# Antibody Fv mutations against a PepSY domain-containing protein

The target was a PepSY domain-containing protein from Alphaproteobacteria.

Target sequence: MLRLATMLALVASPGLALLSPYYDSAEKITTILQDSAVAAALRQAPIGAVSNTDSFPDGADEWTVRTQDCDLVLRLNAVAPEGTGKITYSVEISTHCP

Starting Fv, numbered sequentially along its heavy (H:) and light (L:) chains: VH: DVQLQESGPSLVKPSQTLSLTCSVTGDSGRIPHRSWIRKFPGNRLEYMGYVFQDGDTSYNPSLKSRISITRDTSKNQYYLDLNSVTTEDTATYYCANFSLHYWGQGTLVTVSA VL: DIVLTQSPATLSVTPGNSVSLSCRASQSISRSLHWYQQKSHESPRLLIKYTSNLLSGIPSRFSGSGSGTDFTLSINSVETEDFGMYFCQQYYTSPRTFGGGTKLEIK

Co-folded model of the target and the binder:
């Protein structure tokens, strides 16, 4: 308890929600699923799976959204916040569904 | 980190099924999708297909009638079966992750009478 | 299928000189192209993903550029460990395809 509090006392420590791997991955998935270009690229077909399939050296992620007709691969870029905001994400689609 | 190792026979007779195993070690439980690639004599690489964790597959159309990629998630093993082989299937076979970032060492399979 | 044409087929270079390897796609693949190095008796090693993203542990003398149909792998000041085969690979549409390779050899 006291050791964790000491680390959190540095004020610059992110809040609980921002440090949780669960909520961070949920933010990424939400960004992908709400992206209108992703929906258009998949022709709004039912989503079968969303998978983190690789990473980039600069901290970006590779994600894949699977439908019956396509495995859409995308790069998910972290966007640094201004000030005390949380990291957000932007989508860059890497594949084309024919 | 993640290590992949191909295993199986190095010699297969024509008309038989080529069967290979990819064994995965290290911390890779997050991304369990696996690909198979082969390299022919003369340095031509061919992407063969992949299997997702749920067992769904995607195959190169050039192989679709002959290829089967399966997995056993409890053993962290992935399997390639290529039916009705000919000498033209002689190649070095590699397993890799979905994004072709991490590759196994490869195993040479010779198809010969 | 998307055909990737690599040129030249063989490139002879004296260590210390710089080279560029070409990969041309039969149709636009946007930026969805990887570069691999393969030395004799080794598996392919990913050097660059998504046109220009240099992987950790790959020397900074390697770089990638291009978009659409024309892509380039550049090696500044080639070192003796750089000799071997280089392949490009597209993943823009299925099936994923590889170029025929460029052999980089000592002059």
């Amino acid at each position: 308890m006291l050791r964790l509090a000491t680390m959190l006392a540095l004020v610059a420590s992110p809040g609980l929600a921002l440090l949780s791997p669960y909520y961070d991955s949920a933010e990424k998935i939400t960004t992908i699923l709400q992206d209108s270009a992703v929906a258009a690229a998949l022709r709004q077909a039912p989503i079968g799976a969303v998978s983190n399939t690789d990473s980039f050296p600069d901290g970006a992620d590779e994600w894949t959204v699977r439908t019956q007709d396509c495995d859409l691969v995308l790069r998910l870029n972290a966007v640094a916040p201004e000030g005390t905001g949380k990291i957000t994400y932007s989508v860059e689609i890497s594949t084309h569904c024919p | 980190d993640v290590q992949l190792q191909e295993s199986g026979p190095s010699l297969v007779k024509p008309s038989q099924t080529l069967s290979l195993t990819c064994s995965v070690t290290g911390d890779s439980g997050r991304i369990p999708h696996r690909s198979w690639i082969r390299k022919f004599p003369g340095n031509r690489l061919e992407y063969m297909g992949y299997v997702f964790q749920d067992g769904d597959t995607s195959y190169n159309p050039s192989l679709k009638s002959r290829i089967s990629i399966t997995r056993d998630t409890s053993k962290n093993q992935y399997y390639l079966d290529l039916n009705s082989v000919t000498t033209e299937d002689t190649a070095t076979y590699y397993c890799a992750n979905f994004s072709l970032h991490y590759w196994g060492q490869g195993t040479l399979v010779t198809v010969s009478a | 299928d998307i055909v990737l044409t690599q040129s030249p087929a063989t490139l002879s270079v004296t260590p210390g000189n710089s080279v560029s390897l070409s990969c041309r796609a039969s149709q636009s693949i946007s930026r969805s192209l990887h570069w691999y190095q393969q030395k004799s008796h080794e598996s392919p090693r990913l050097l660059i993903k998504y046109t220009s993203n240099l992987l950790s542990g790959i020397p900074s003398r390697f770089s990638g550029s291009g978009s659409g149909t024309d892509f380039t792998l550049s090696i500044n000041s080639v070192e003796t460990e750089d000799f071997g085969m280089y392949f490009c690979q597209q993943y823009y549409t299925s099936p994923r395809t590889f170029g025929g390779g460029t052999k980089l050899e000592i002059k």

All structures and binding outcomes here were computed, not measured.

## I to L at position H:31, Y to L at position H:50, F to L at position H:98

For these mutations, the predicted binding verdict was strongly unfavorable, and the starting Fv remained the working design. H:Y50 had hydrogen-bonded to target D71, and H:F98 had packed against target T53, T64 and V73, while H:I31 had no stable contact. Leucine offers neither a hydroxyl nor a flat ring, but without a reliable model of the complex the cause stayed uncertain.

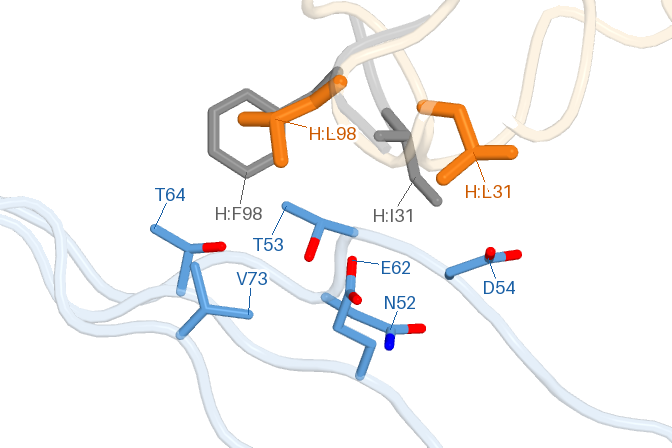
F to L at H:98 and I to L at H:31 near target T53, T64 and V73, with old side chains gray, new ones orange and target residues blue. These views use one predicted model apiece and draw its polar contacts as dashes; the text counts only contacts that most of the models share.

## N to Q at position L:53, L to Y at position L:54

This CDR-L2 variant was predicted to engage the target less strongly than the working design and was dropped. L:Q53 kept the hydrogen bond to target R75 but lost the packing on F56, and L:Y54 made no lasting contact. L:K49 also lost its salt bridge to target D54 and sat near R75, where like charges may have repelled.

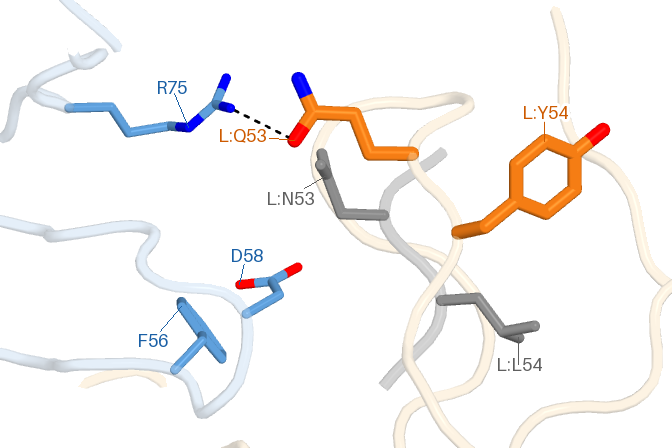
N to Q at L:53 and L to Y at L:54, with target F56, D58 and R75.

## H to V at position H:33, R to L at position H:34, N to T at position L:53

Together these gave a likely better binder, which became the working design. L:T53, short and polar, preserved both the packing on target F56 and the hydrogen bond to R75. H:V33 gave up a hydrogen bond to target S51 and only grazed T53, but neighboring H:P32 now packed there. Position H:34 made no stable contact either way. CDR-H1 may have settled better against the target strand, though no mutation could be credited alone.

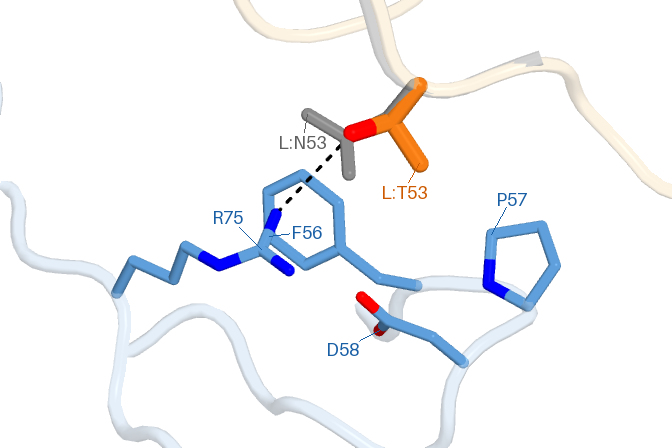
N to T at L:53, with target F56, P57 and R75.

## P to K at position H:32, V to S at position H:33, S to G at position L:30

By the model's reckoning, this variant was a weaker binder, and it was set aside. H:K32 only brushed target N52, where proline had packed on T53, and H:S33 lost valine's light touch on T53. H:F52 also came off target D71, while L:30 stayed out of contact. Thinner cover over T53 was a plausible cause.

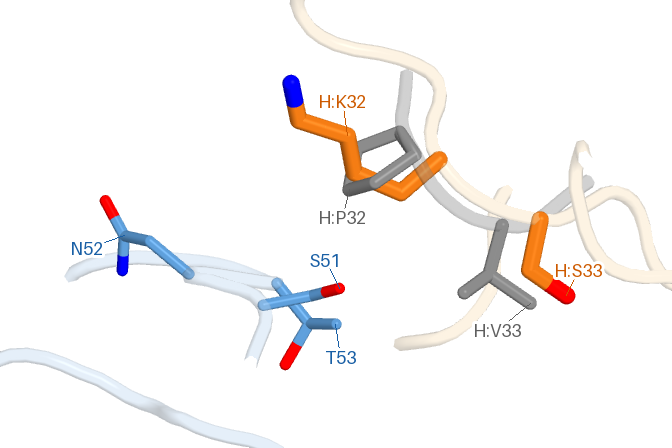
P to K at H:32 and V to S at H:33, with target S51, N52 and T53.

## Q to E at position H:53, H to R at position H:101

In the prediction, this pair neither helped nor hurt binding, so the working design stood. Neither residue at H:53 held a contact. H:R101 lost histidine's hydrogen bond to target D54 and formed no salt bridge in its place, suggesting that the bond was dispensable.

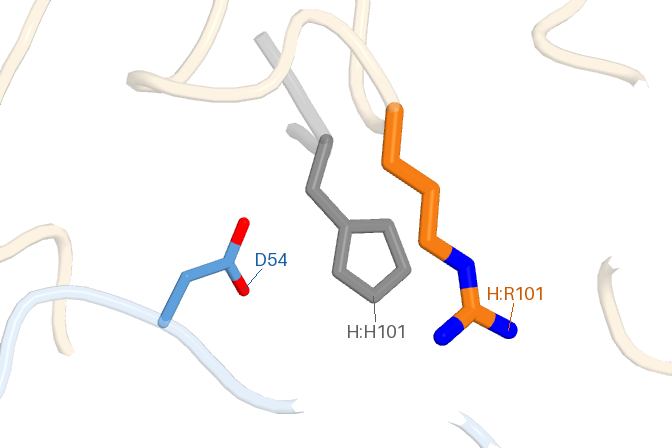
H to R at H:101, with target D54.

## S to G at position H:58, R to S at position L:96

The computed verdict on these mutations was neutral, and they were not kept. H:S58 had only skimmed target R66 and D71, and L:R96 had skimmed V73, so shortening them removed little. Elsewhere L:Y50 moved from target E92 to E62 and S94, and L:K49 paired with E62, with no apparent net benefit.

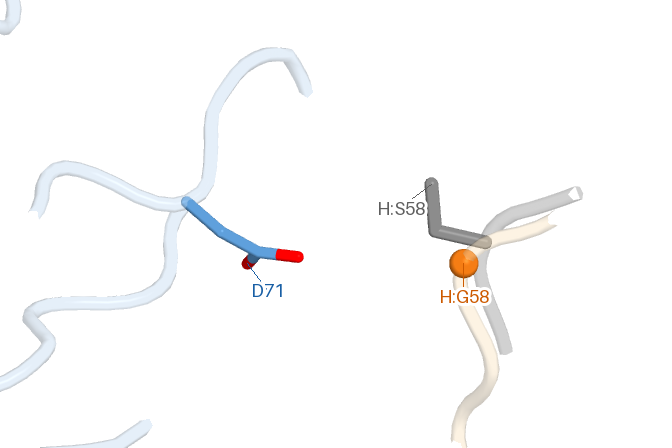
S to G at H:58, with target D71.

## F to R at position H:52, L to R at position L:54

This variant was modelled as engaging the target far less strongly than the working design and was discarded. In CDR-H2, H:F52 had packed against target R66 and D71. Arginine gained a salt bridge to D71 and a hydrogen bond to S51, but brought a positive charge beside R66. A neutral ring probably suited this mixed-charge patch better. L:R54 lost a faint contact with target P57.

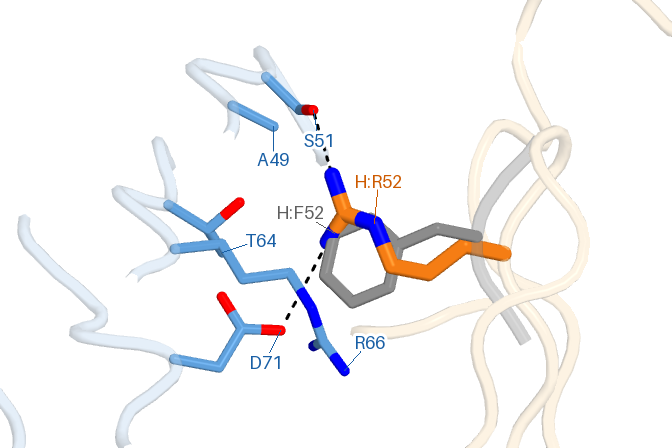
F to R at H:52, with target S51, R66 and D71.

## P to K at position H:32, D to A at position H:56, S to N at position H:58

This combination was likely a better binder and became the working design. With H:V33 beside it this time, H:K32 packed on target N52 and T53, so lysine was evidently not a liability in itself. The longer amide of H:N58 hydrogen-bonded to target D71, which serine had only grazed. H:A56 gave up the salt bridge to target R66, but H:D54 formed one instead. The individual contributions were not separated.

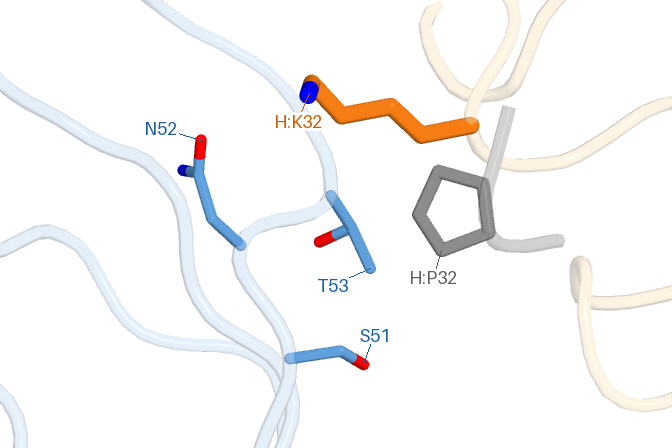
P to K at H:32, with target N52 and T53.

## Y to R at position H:50, D to F at position H:54, S to W at position L:56

These mutations hurt predicted binding badly and were rejected. H:R50 turned the hydrogen bond to target D71 into a salt bridge, and L:W56 added packing on F56 and P57. However, H:F54 lost the salt bridge to target R66, and H:K32, H:V33 and H:F52 all stopped packing on T53. Those losses probably outweighed the gains.

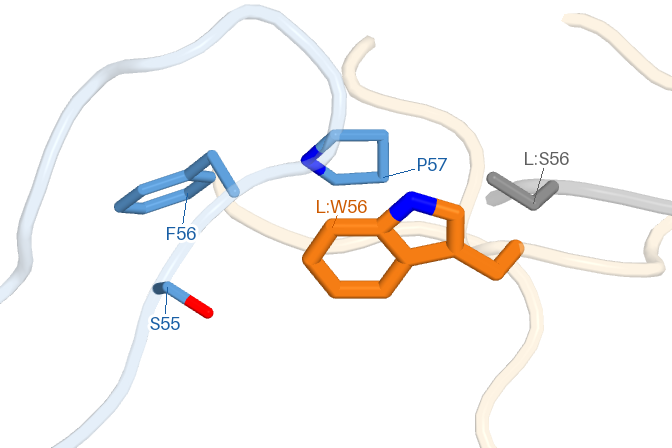
S to W at L:56, with target F56 and P57.

## Y to R at position H:50, S to G at position H:99

The predicted verdict here was unfavorable, leaving the working design unchanged. H:R50 again paired with target D71. In CDR-H3, H:G99 kept the backbone hydrogen bond to target D54 but lost the one from serine's hydroxyl, although H:F98 and H:H101 gained contacts there. The missing hydroxyl, a more flexible loop or the loss of tyrosine's ring could each have been responsible.

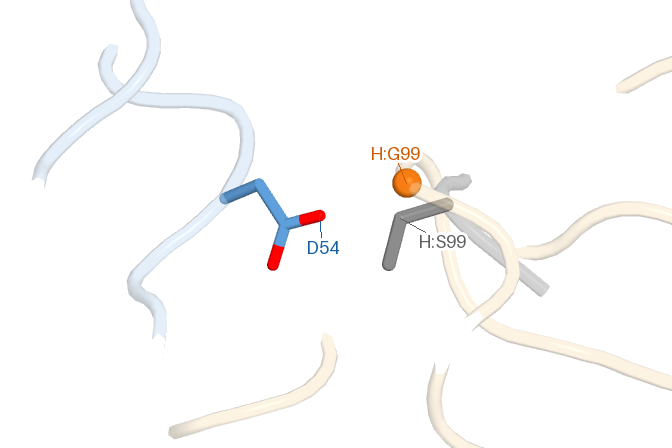
S to G at H:99, with target D54.

## R to S at position H:30, A to D at position H:56, S to G at position L:30

This variant was predicted to engage the target less strongly and was not kept. H:D56 restored its packing and salt bridge with target R66, H:S30 just reached target D54, and L:30 remained out of contact. L:Y50 lost its packing on target R75. These contacts did not clearly explain the decline, but regaining a salt bridge was not enough to prevent it.

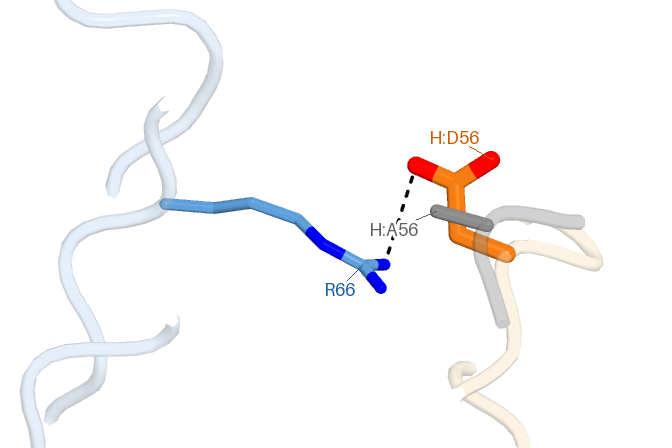
A to D at H:56, with target R66.

## K to A at position H:32, S to N at position L:32, Y to Q at position L:92

The result was likely a much poorer binder, and it was dropped. H:A32 scarcely reached target N52 and T53. In CDR-L3, L:Q92 kept the backbone hydrogen bond to target H96 but lost tyrosine's packing on T95 and H96. L:N32 retained the bond to the target S94 backbone and added packing. With H:F52 also leaving target T53 and H:N58 losing D71, both chains appeared to loosen their hold.

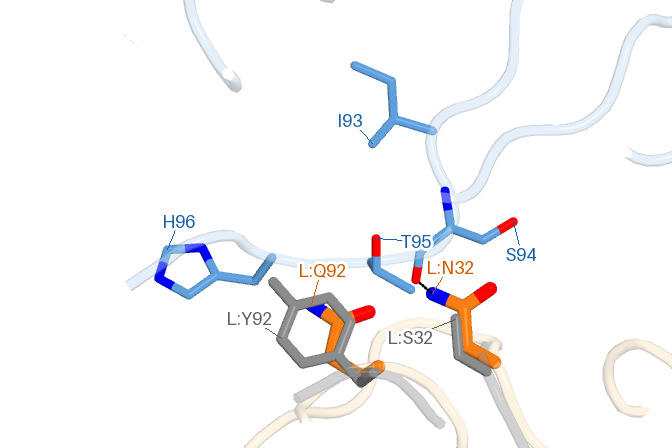
Y to Q at L:92 and S to N at L:32, with target S94, T95 and H96.

## F to R at position H:52, L to F at position L:55, Y to N at position L:91

The model rated this variant a far weaker binder, and the working design stood. H:F52 had been packing across target T53, T64, R66 and D71, with L:L55 on P57 and L:Y91 on S94. No dependable pose emerged. Arginine at H:52 was a natural suspect, having appeared in an earlier steep decline.

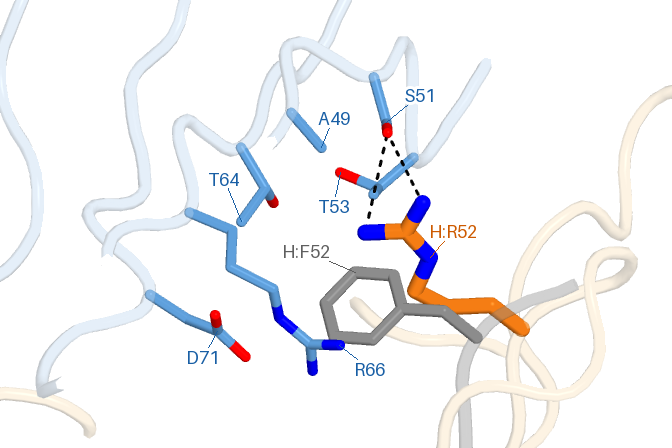
F to R at H:52, with target T53, T64, R66 and D71.

## F to E at position H:52, S to L at position L:32, T to L at position L:53

These mutations sharply hurt computed binding and were discarded. The complex could not be placed confidently. Glutamate might have complemented target R66, but it would also have faced D71 and removed the ring. Leucine at L:32 lacked serine's hydroxyl for the target S94 backbone, and at L:53 it replaced a threonine resting on F56 and P57.

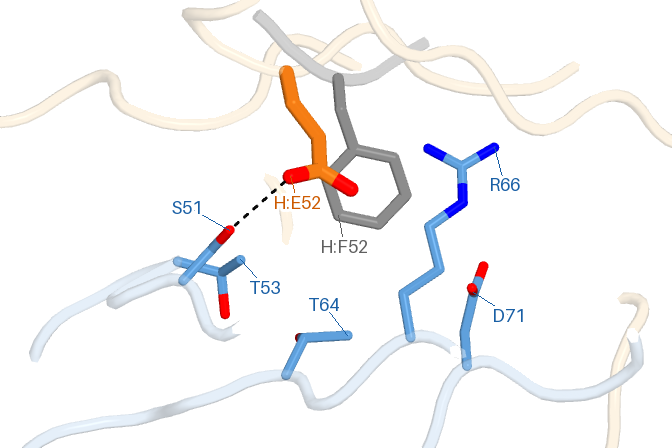
F to E at H:52, with target T64, R66 and D71.

## A to W at position H:56, S to R at position H:99, T to L at position L:53

The predicted verdict was strongly unfavorable, and none of these was retained. H:W56 packed on target R66 and Q68 and hydrogen-bonded to D71, while L:L53 extended its packing from F56 and P57 to D58. Yet H:R99 merely lay against target D54, losing serine's hydrogen bonds, and H:K32, H:V33 and H:F52 again came off T53. The added bulk may have pushed the heavy chain out of position.

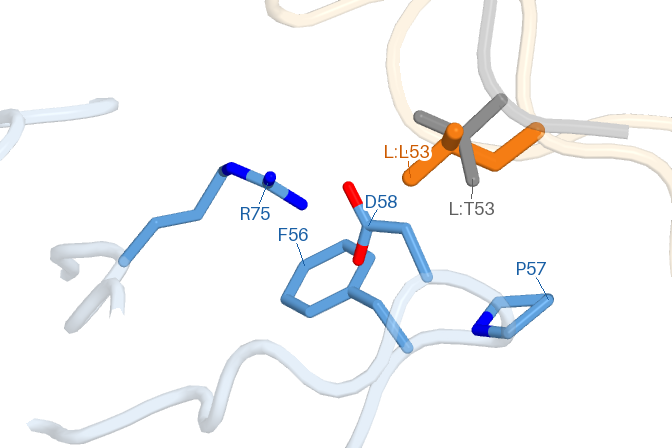
T to L at L:53, with target F56, P57 and D58.

## S to V at position H:28, Y to L at position L:91

This variant was predicted to engage the target more strongly and became the working design. H:28 made no stable contact before or after, and L:L91 only skimmed target S94 and T95, where tyrosine had packed on S94. The gains lay elsewhere: H:S99 and H:H101 packed on target F56, and L:K49 formed a salt bridge with D58, while L:Y50 left E92. The smaller residue at L:91 may have let the Fv reseat, though it was not tested alone.

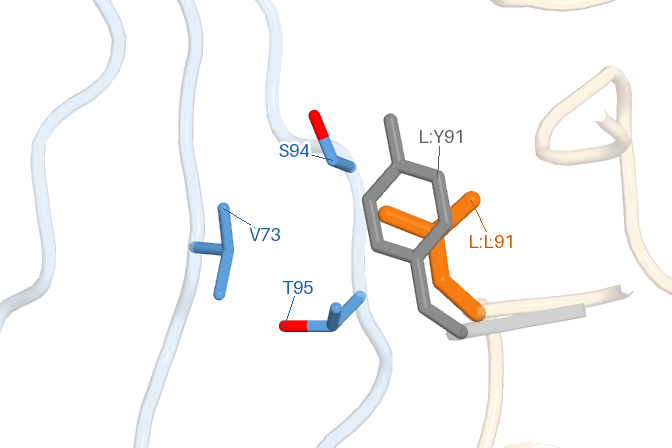
Y to L at L:91, with target S94 and T95.

## F to V at position H:52, Y to F at position L:92

This pair gave what was likely a much poorer binder and was rejected. No trustworthy pose was obtained. Phenylalanine at L:92 preserved the ring that had lain on target T95 and H96, whereas valine at H:52 was probably too short to span T53, T64, R66 and D71. That pointed toward H:52, without excluding a role for the tyrosine hydroxyl.

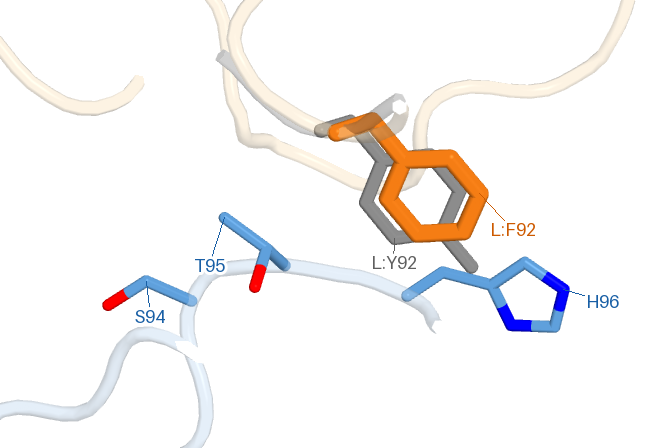
Y to F at L:92, with target S94, T95 and H96.

## Y to N at position H:50, K to H at position L:49, Y to S at position L:92

By the model's estimate, this variant was a weaker binder, and it was not adopted. H:N50 no longer reached target D71. In the framework, L:H49 still packed on target F56 but reduced the D58 salt bridge to a hydrogen bond. L:S92 kept the backbone bond to target H96 and lost the ring packing. New contacts on target D54, F56 and E62 apparently did not compensate.

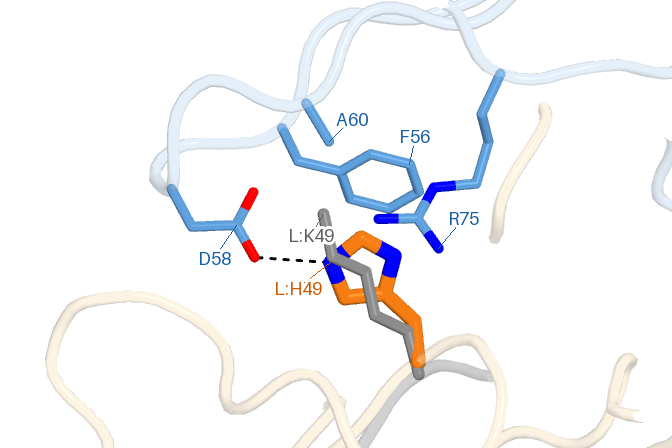
K to H at L:49, with target F56 and D58.

## The final design and what the target favors

The best design carried H:V28, H:K32, H:V33, H:L34, H:A56, H:N58, L:T53 and L:L91. It was predicted to bind far better than the starting Fv, with a confidently modelled interface.

Final Fv: VH: DVQLQESGPSLVKPSQTLSLTCSVTGDVGRIKVLSWIRKFPGNRLEYMGYVFQDGATNYNPSLKSRISITRDTSKNQYYLDLNSVTTEDTATYYCANFSLHYWGQGTLVTVSA VL: DIVLTQSPATLSVTPGNSVSLSCRASQSISRSLHWYQQKSHESPRLLIKYTSTLLSGIPSRFSGSGSGTDFTLSINSVETEDFGMYFCQQLYTSPRTFGGGTKLEIK

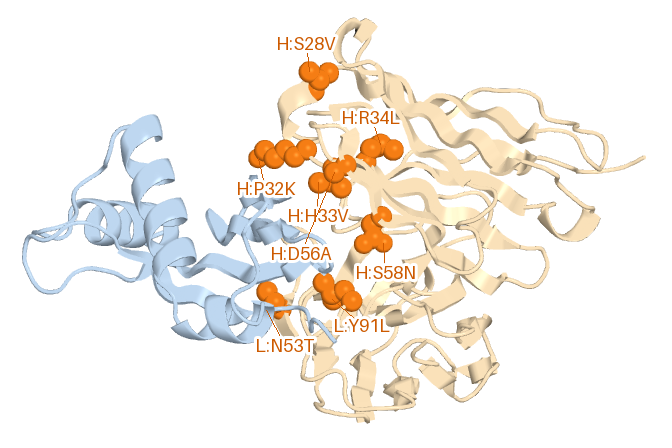
The whole final complex, with the target pale blue, the binder pale orange and side chains that differ from the start as orange spheres.

Because mutations came in groups, the preferences at single positions are inferences. The predictions favored a neutral aromatic ring at H:52, lying across target T53, T64, R66 and D71; every variant with arginine, glutamate or valine there fared far worse. They also favored keeping target T53 covered by H:K32, H:V33 and H:F98, and giving D71 neutral hydrogen-bond donors in H:Y50 and H:N58.

At target D54, the predictions favored small polar partners, H:S99 and H:N97. Target F56 was packed by H:S99, H:H101, L:L55 and L:K49, whose positive charge also paired with D58. L:Y50 lay against target E62, R75 and S94. The target's S94 to H96 loop suited a small donor at L:32 and a tyrosine at L:92, while L:91 did not need a ring.

The predictions argued against trading interface aromatics for charged or short side chains, and against bulky additions that came at the expense of packing on target T53. A new salt bridge to target R66 or D71 was no assurance of better predicted binding.